# Substitutions in a nanobody against a Sphingobium receiver domain

An arginine on a loop, a few residues from a helix glutamate, marked one side of the binding site, which also took in a strand and a second helix. The target was a response regulator receiver domain-containing protein from an unclassified Sphingobium, and the binder was a nanobody. All structures and binding effects were model predictions, and experiments might show otherwise.

Target sequence: MSLVQTAPVAHILIVEDECLIRMLAADIAAEQGYAVLEAGNSDEALNLLDQHPGIDLIFTDIDMPGRCDGLALAKRVRHLWPSMHIVITSGKVRPSEEDLPAGSLFLPKPYRPEELAGAFTHALQ

Starting nanobody: QVQLQESGGGLVQAGGSLRLSCAASGRTFTIATAGWFRQAPGKEREFVATINLVLGSTYYTDSVKGRFTISRDNAKNTVYLQMNSLKPDDTAVYYCAATRTVAAEFTDPEEYSYWGQGTQVTVSS

Here is the predicted structure of the unmutated complex.
């Protein structure tokens, strides 16, 4: 009798304030087989991270309005969850090396579905 | 965070071949794009080749197309530049460069955050 075992599903938190962009990213991640959580702002993202210690990767837009910009979120996540995988996206000026948290990838907007999918695979290695 | 070390340079006769290596250490999983640049005496640093490490696509300056090949070995965290049919005009210090940004055609040195020390390639006539 042959037993089939599946690998644990990686969990990705997608942080994006624009609903359609967030839904597209979530669909891409789900089609790759990831478990997906979504946040529309930094406060929601931090709450989800506290509630779900199994999150493996955060994908965050840094062009978000509000009290704490997305770079501030990413830096706080690196500080509070040192092993978190971080992928950052922006449609504006590319952040400098000093702006990006240690160990993060940057994916410029606009990105193609295969670029996002590849970034998840690359970051999670 | 990431250190790059070139090797493989040297003196070679015109028409010969060399293979340059760029070994990466540190948080190498964060490198998304790598490239080779060169600088001849009295000239500005110029683009040679780049590789998108997320998708595997490559891009070359016109003067090296068909003669040079950029490639990677992810298991060794190493990027290579195979240089065939070398010409005296290829004489330069060759630099490996890398960035955390996912890109297909980064030709500007300012787009790269990590740099090696360089390796001398001298092509005699």
């Amino acid at each position: 009798m042959s037993l089939v075992q599946t690998a644990p599903v990686a969990h990705i938190l997608i942080v994006e304030d624009e609903c359609l962009i967030r839904m597209l990213a979530a669909d891409i991640a789900a089609e790759q087989g990831y478990a997906v959580l979504e946040a529309g702002n930094s406060d929601e993202a931090l709450n989800l991270l506290d509630q779900h210690p199994g999150i493996d990767l955060i994908f965050t837009d840094i062009d978000m309005p509000g009290r704490c910009d997305g770079l501030a979120l990413a830096k706080r996540v690196r500080h509070l969850w040192p092993s978190m995988h971080i992928v950052i996206t922006s449609g504006k000026v590319r952040p400098s090396e000093e702006d990006l948290p240690a160990g993060s990838l940057f994916l410029p907007k606009p990105y193609r579905p295969e670029e996002l999918a590849g970034a998840f695979t690359h970051a999670l290695q | 965070q990431v250190q790059l070390q070139e090797s493989g340079g040297g003196l070679v006769q015109a028409g010969g071949s060399l293979r340059l290596s760029c070994a990466a250490s540190g948080r190498t999983f964060t490198i998304a794009t790598a490239g080779w640049f060169r600088q001849a005496p009295g000239k500005e640093r110029e683009f040679v080749a780049t590789i998108n490490l997320v998708l595997g696509s490559t891009y070359y300056t016109d003067s090296v197309k068909g003669r040079f090949t950029i490639s990677r070995d992810n298991a060794k965290n190493t990027v290579y530049l195979q240089m065939n049919s070398l010409k005296p005009d290829d004489t330069a210090v060759y630099y490996c460069a890398a960035t955390r940004t996912v890109a297909a055609e980064f030709t500007d040195p300012e787009e790269y955050s990590y740099w090696g020390q360089g390796t001398q390639v001298t092509v005699s006539s």

Numbering ran sequentially along each chain, not by an antibody scheme. Each variant was made from, and compared with, the template, the best design up to that point.

## T30L + T101A

Binder T30 in CDR1 rested on target G103, while T101 in CDR3 lay against target R94, F106 and P108. Once both were replaced, the binder was predicted to grip more loosely than the template, which was kept. L30 still met G103, but A101 hardly reached the target. Lost packing at 101 may have been responsible, though the substitutions were not separated.

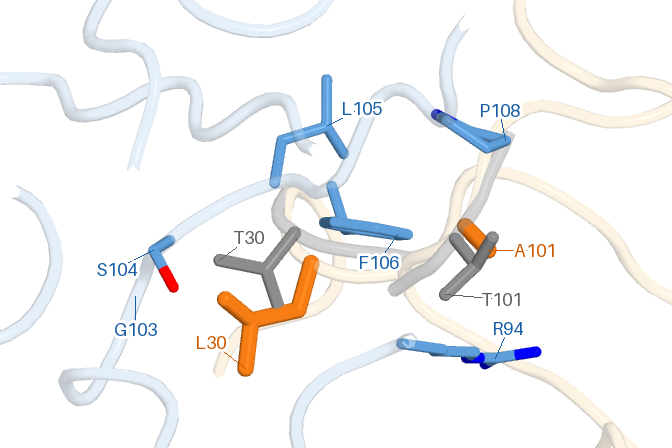
T30L + T101A near target R94, G103, F106 and P108, with old side chains gray, new ones orange and target residues blue. Here and below, any dashes link polar atoms that lie close in one sampled model; the text counts only contacts that most of the models share.

## T30S

The binder threonine against target G103 was trimmed to serine. Given T30S, the variant was expected to surpass the template in binding, and it replaced it. S30 still lay on G103, so the contacts did not explain the gain; a smaller side chain perhaps sat more easily against this loop.

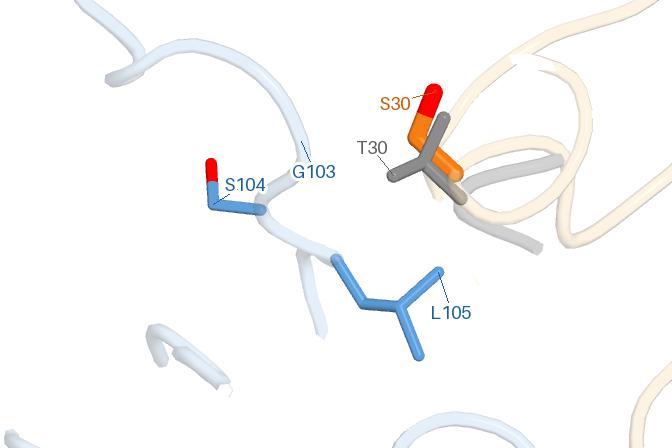
T30S beside target G103, S104 and L105.

## S30H

Binder S30, resting on target G103, was changed to histidine. Once S30H was introduced, the modelled nanobody became a weaker binder, and serine stayed. H30 touched target G103 and S104, while binder R27 lost its contact with target A102. The bulky ring may have nudged CDR1 out of position.

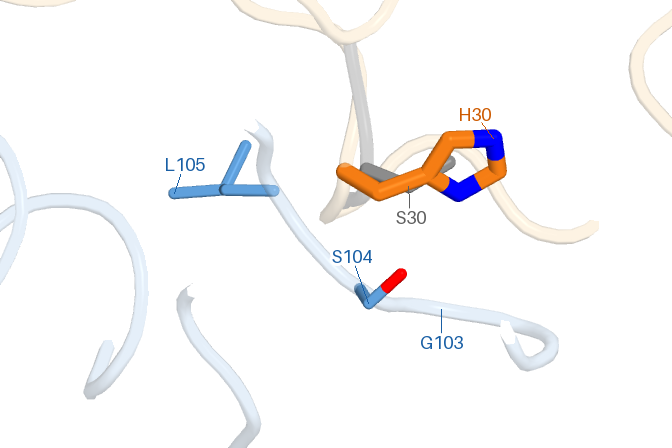
S30H beside target G103, S104 and L105.

## L55F + F106M

Binder L55 in CDR2 lay against target E114 and E115, and the binder's F106 in CDR3 leaned on target R94. Here the pair sharply lowered predicted binding and was dropped. F55 kept both glutamate contacts, whereas M106 only grazed R94. A rigid ring possibly suited the acidic helix surface poorly, although either substitution could have contributed.

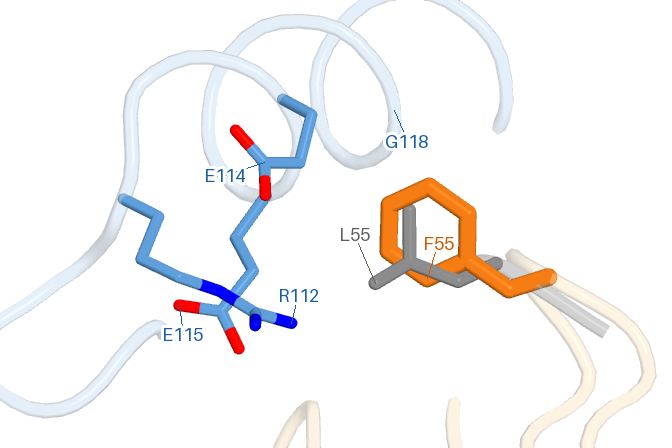
L55F near target R112, E114, E115 and G118.

## L55Y + T101I

Binder L55 touched target E114 and E115; T101 hydrogen-bonded to target R94 and nestled against R94, F106 and P108. Upon the double substitution, the complex was predicted to form much less readily, and the template stood. Y55 touched only E114, and I101 kept the packing without the hydrogen bond. Aromatic bulk at 55, the missing hydroxyl at 101, or both could have been to blame.

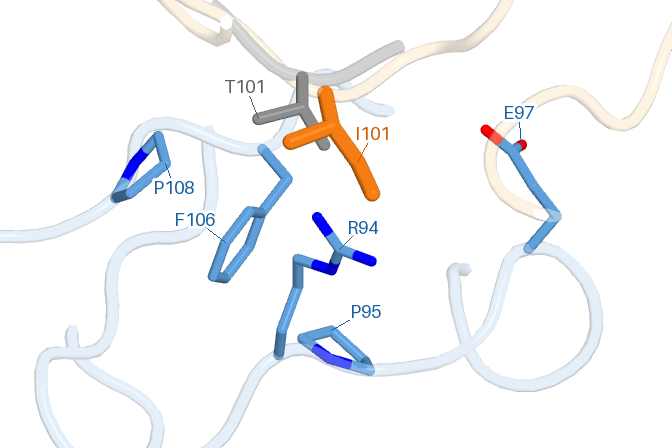
T101I near target R94, F106 and P108.

## F106S

The binder's F106, whose ring leaned on target R94, became serine. In the prediction, F106S seemed to leave affinity intact, and the template was unchanged. S106 made no lasting contact with the target, suggesting that the ring had added little.

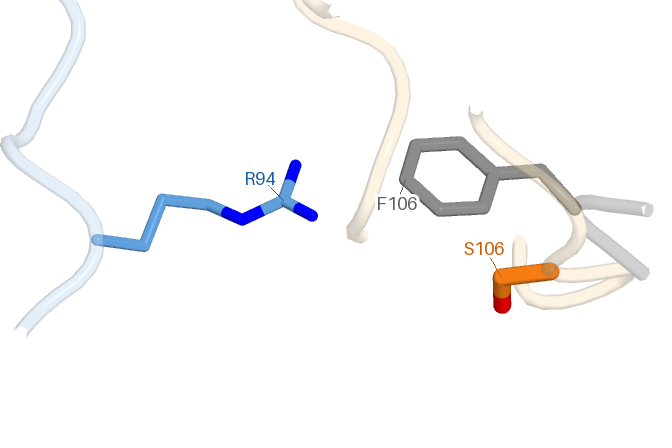
Binder F106S with target R94.

## F29N

In the template, F29 of CDR1 lay against target G103. Once F29N was made, the binder was predicted to hold the target more tightly, and the substitution was carried forward. N29 hydrogen-bonded through its backbone to target H122 and also bonded to the backbone of target A123. A small amide probably served these polar groups better than a phenyl ring could.

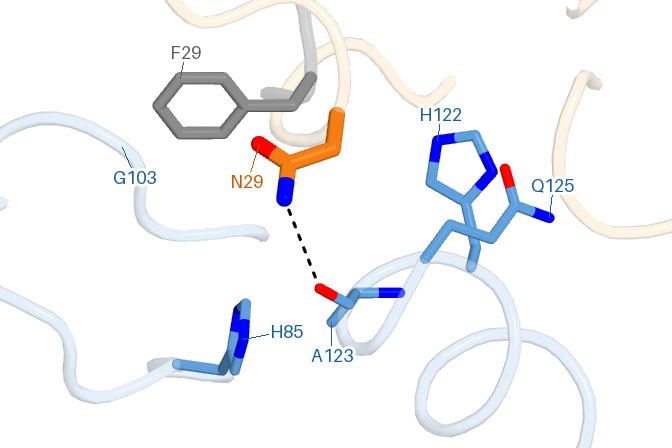
F29N near target G103, H122 and A123.

## R27Q + F106L

Binder R27 in CDR1 touched target A102 and G103, close to the like charge of target R78, and binder F106 touched target R94. Given both substitutions, the variant was expected roughly to equal the template in binding, and it was not adopted. Q27 only brushed the loop, and L106 had no stable contact. Binder R100 gained packing against target F106 but lost bonds to the backbone of target E97 and L100, and binder N29 lost its bond to H122. Relief of charge repulsion may have offset these losses.

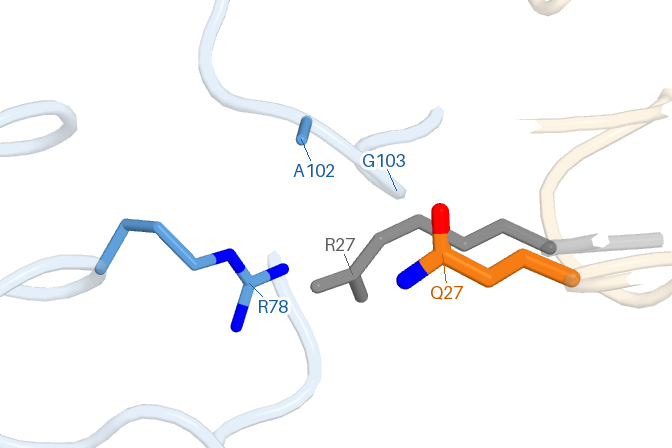
R27Q near target R78, A102 and G103.

## V102I

Binder V102 in CDR3 paired backbone to backbone with target F106 and touched target L107. With isoleucine introduced, the modelled binder became neither tighter nor weaker, so valine remained. I102 kept those contacts and also reached target A119. There was apparently room for another carbon, but little reward for it.

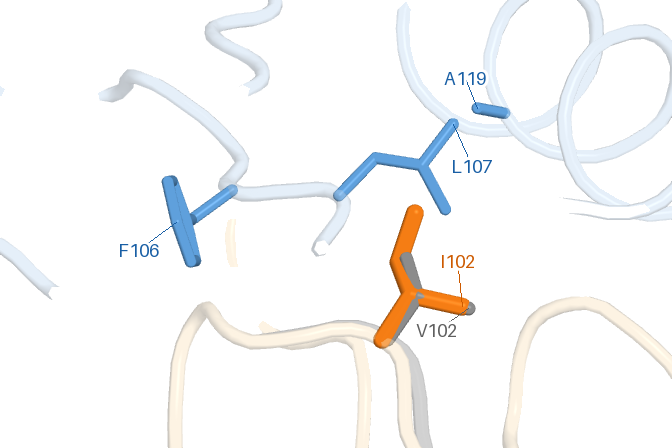
V102I with target F106, L107 and A119.

## I31V

Binder I31 in CDR1 hydrogen-bonded through its backbone to target H122. Here I31V kept predicted binding steady and was not taken up. V31 made the same bond, which presumably did not need the extra carbon.

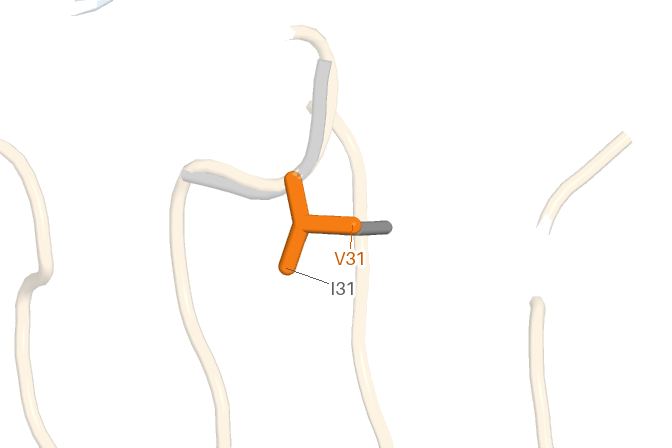
I31V, with no target residue close enough to be drawn.

## L55V + E111D

Binder L55 sat against target E114 and E115, while E111 in CDR3 held target R94 by a salt bridge and a backbone hydrogen bond. Upon shortening both, the complex was predicted to form more readily, and this variant became the template. V55 and D111 preserved those contacts. Binder A32 now touched target L105 and binder V54 touched E115, although N29 lost its bond to target H122. Shorter side chains may have let the nanobody settle closer, but neither substitution could be credited alone.

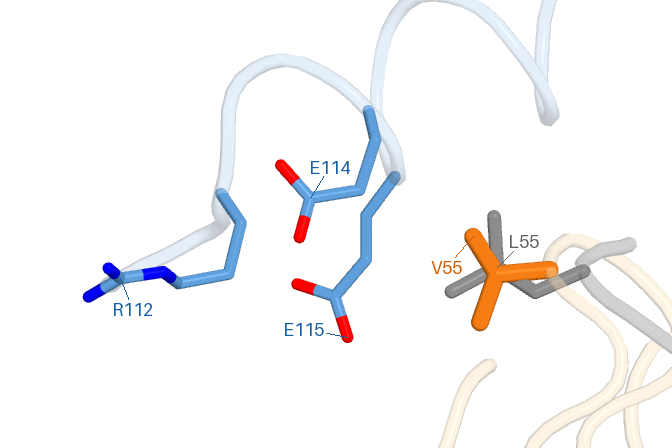
L55V near target R112, E114 and E115.

## I31H

Binder I31, bonded through its backbone to target H122, became histidine. I31H seemed to diminish computed affinity, and isoleucine was retained. The bond survived, but neighbouring A32 lost contact with target L105. Since valine had been tolerated, a branched aliphatic side chain here may have helped to shape CDR1.

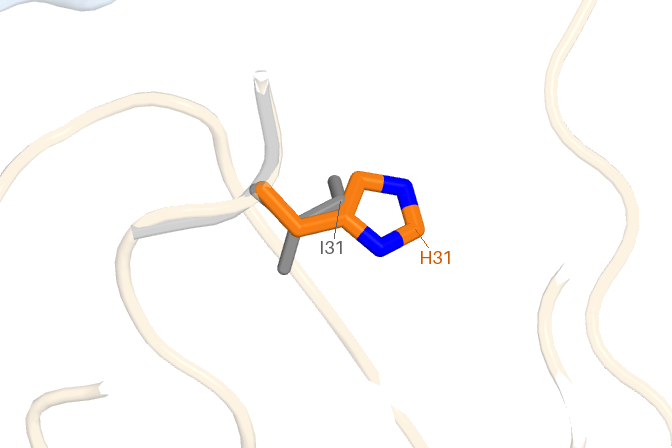
I31H, with no target residue near enough to appear.

## R100Q

Binder R100 in CDR3 formed a salt bridge with target E97 and hydrogen-bonded to the backbone of target E97, L100, P101 and S104. It also lay against target L100 and paired backbones with target F106. Once R100Q was made, the predicted grip was looser than the template's, and arginine stayed.

Q100 kept the L100 packing and the bonds to S104 and F106 but lost the rest, and binder A32 left target L105. A shorter, neutral amide probably could not replace a guanidinium group that served both a carboxylate and a loop's carbonyls.

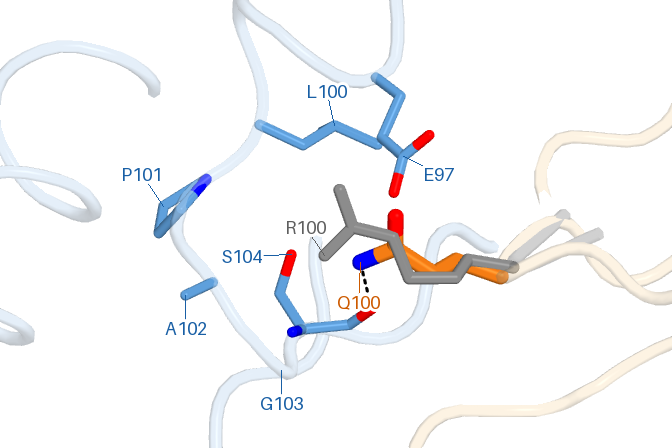
R100Q among target E97, L100, P101 and S104.

## I31Y + R100S

Binder I31 bonded to target H122, and R100 held the target stretch from E97 to F106. Given this pair, the variant was expected to fall short of the template in binding and was set aside. Y31 kept its backbone bond. S100 still paired with target F106 and, along with binder T99, hydrogen-bonded to E97, but the salt bridge, the loop bonds and A32's contact with target L105 were gone. Earlier single substitutions suggested that both positions could have contributed.

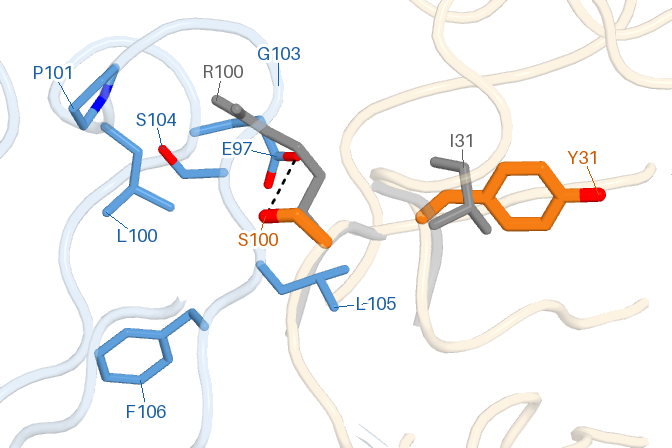
I31Y + R100S with target E97, L100, S104 and F106.

## T99N

Binder T99 in CDR3 hydrogen-bonded to target R94. Once T99N was introduced, the nanobody became a weaker binder in the model, so threonine was kept. N99 scarcely met R94, and binder T101 lost its own bond to that arginine. The threonine hydroxyls seemed to cooperate in positioning it.

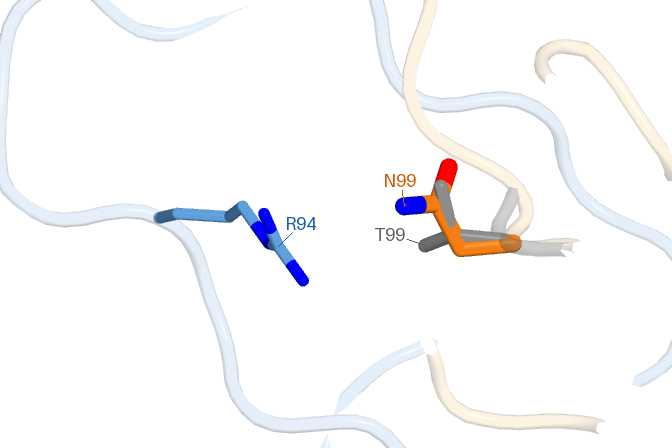
T99N beside target R94.

## T101P + D111S

Binder T101 and D111 both hydrogen-bonded to target R94, with D111 adding a salt bridge and T101 touching target R94, F106 and P108. Here the substitutions greatly lowered predicted binding and were discarded. P101 retained only the packing, and S111 hardly reached R94. Binder R100 lost its bonds to the backbone of target L100 and F106, and A32 left target L105. Removing R94's polar partners probably hurt, and proline may also have distorted the adjacent backbone pairing.

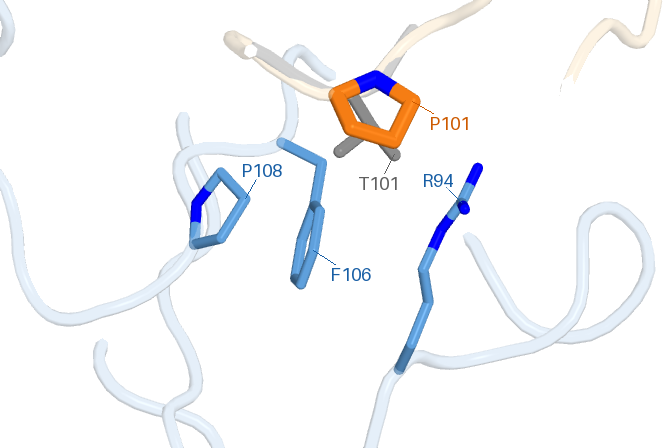
T101P against target R94, F106 and P108.

## S30Q + R100L

Binder S30 rested on target G103, and R100 bridged target E97 and the loop beyond it. Upon these substitutions, the complex was predicted to form far less readily, and the template stood. Q30 gained a bond to the G103 backbone. The new leucine touched target E97, L100 and F106 and made backbone hydrogen bonds, but arginine's side-chain network vanished. Binder T99 also lost its bond to target R94, and binder S113 its packing on E97. Hydrophobic contact apparently could not replace the charge, and bulk at 30 may have added to the cost.

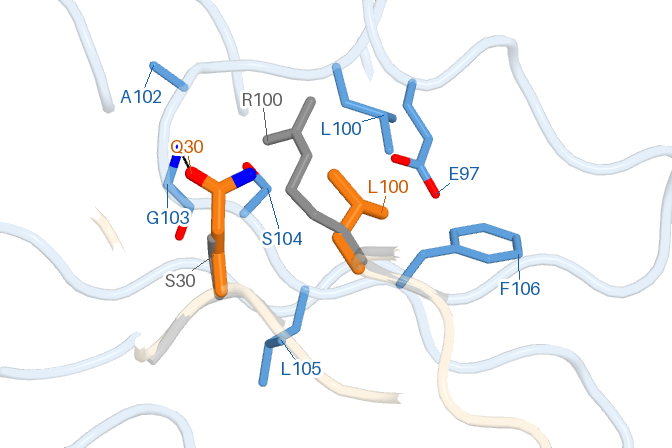
S30Q + R100L with target E97, L100, G103 and F106.

## T30S + F29N + L55V + E111D

The best design overall carried these four substitutions. It was predicted to bind far better than the starting nanobody, and its interface was modelled with confidence.

Final nanobody: QVQLQESGGGLVQAGGSLRLSCAASGRTNSIATAGWFRQAPGKEREFVATINLVVGSTYYTDSVKGRFTISRDNAKNTVYLQMNSLKPDDTAVYYCAATRTVAAEFTDPEDYSYWGQGTQVTVSS

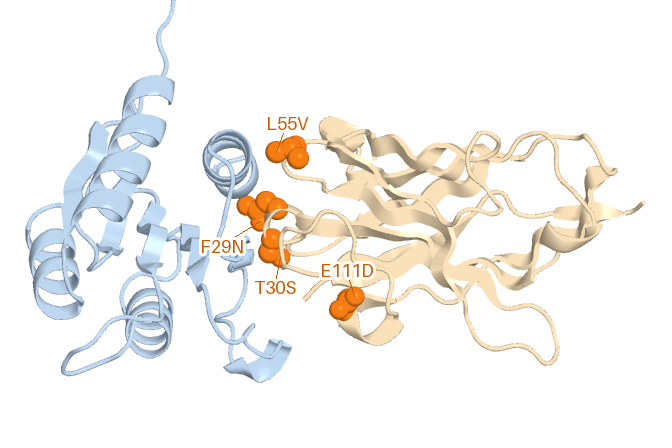
The whole final complex, with the target pale blue, the binder pale orange and the side chains changed from the start as orange spheres.

## What this target wanted from a binder

The predictions favored a CDR3 that answered both of the neighbouring charges. Arginine at binder position 100 engaged target E97 and the following loop, while threonines at 99 and 101 and an acidic residue at 111 held target R94. Positions 100 and 102 paired their backbones with target F106, and valine or isoleucine served at 102. The binder's own position 106 did not need its ring.

In the binder's other loops, the predictions favored compact side chains: serine at 30 against target G103, asparagine at 29 toward target A123, and isoleucine or valine at 31. Valine at 55, beside target E114 and E115, was favored together with aspartate at 111.

They disfavored replacing binder R100, putting histidine at 30 or 31, and removing the polar partners of target R94. Aromatic rings at 55 and proline at 101 also looked best avoided, although those were seen only alongside other substitutions.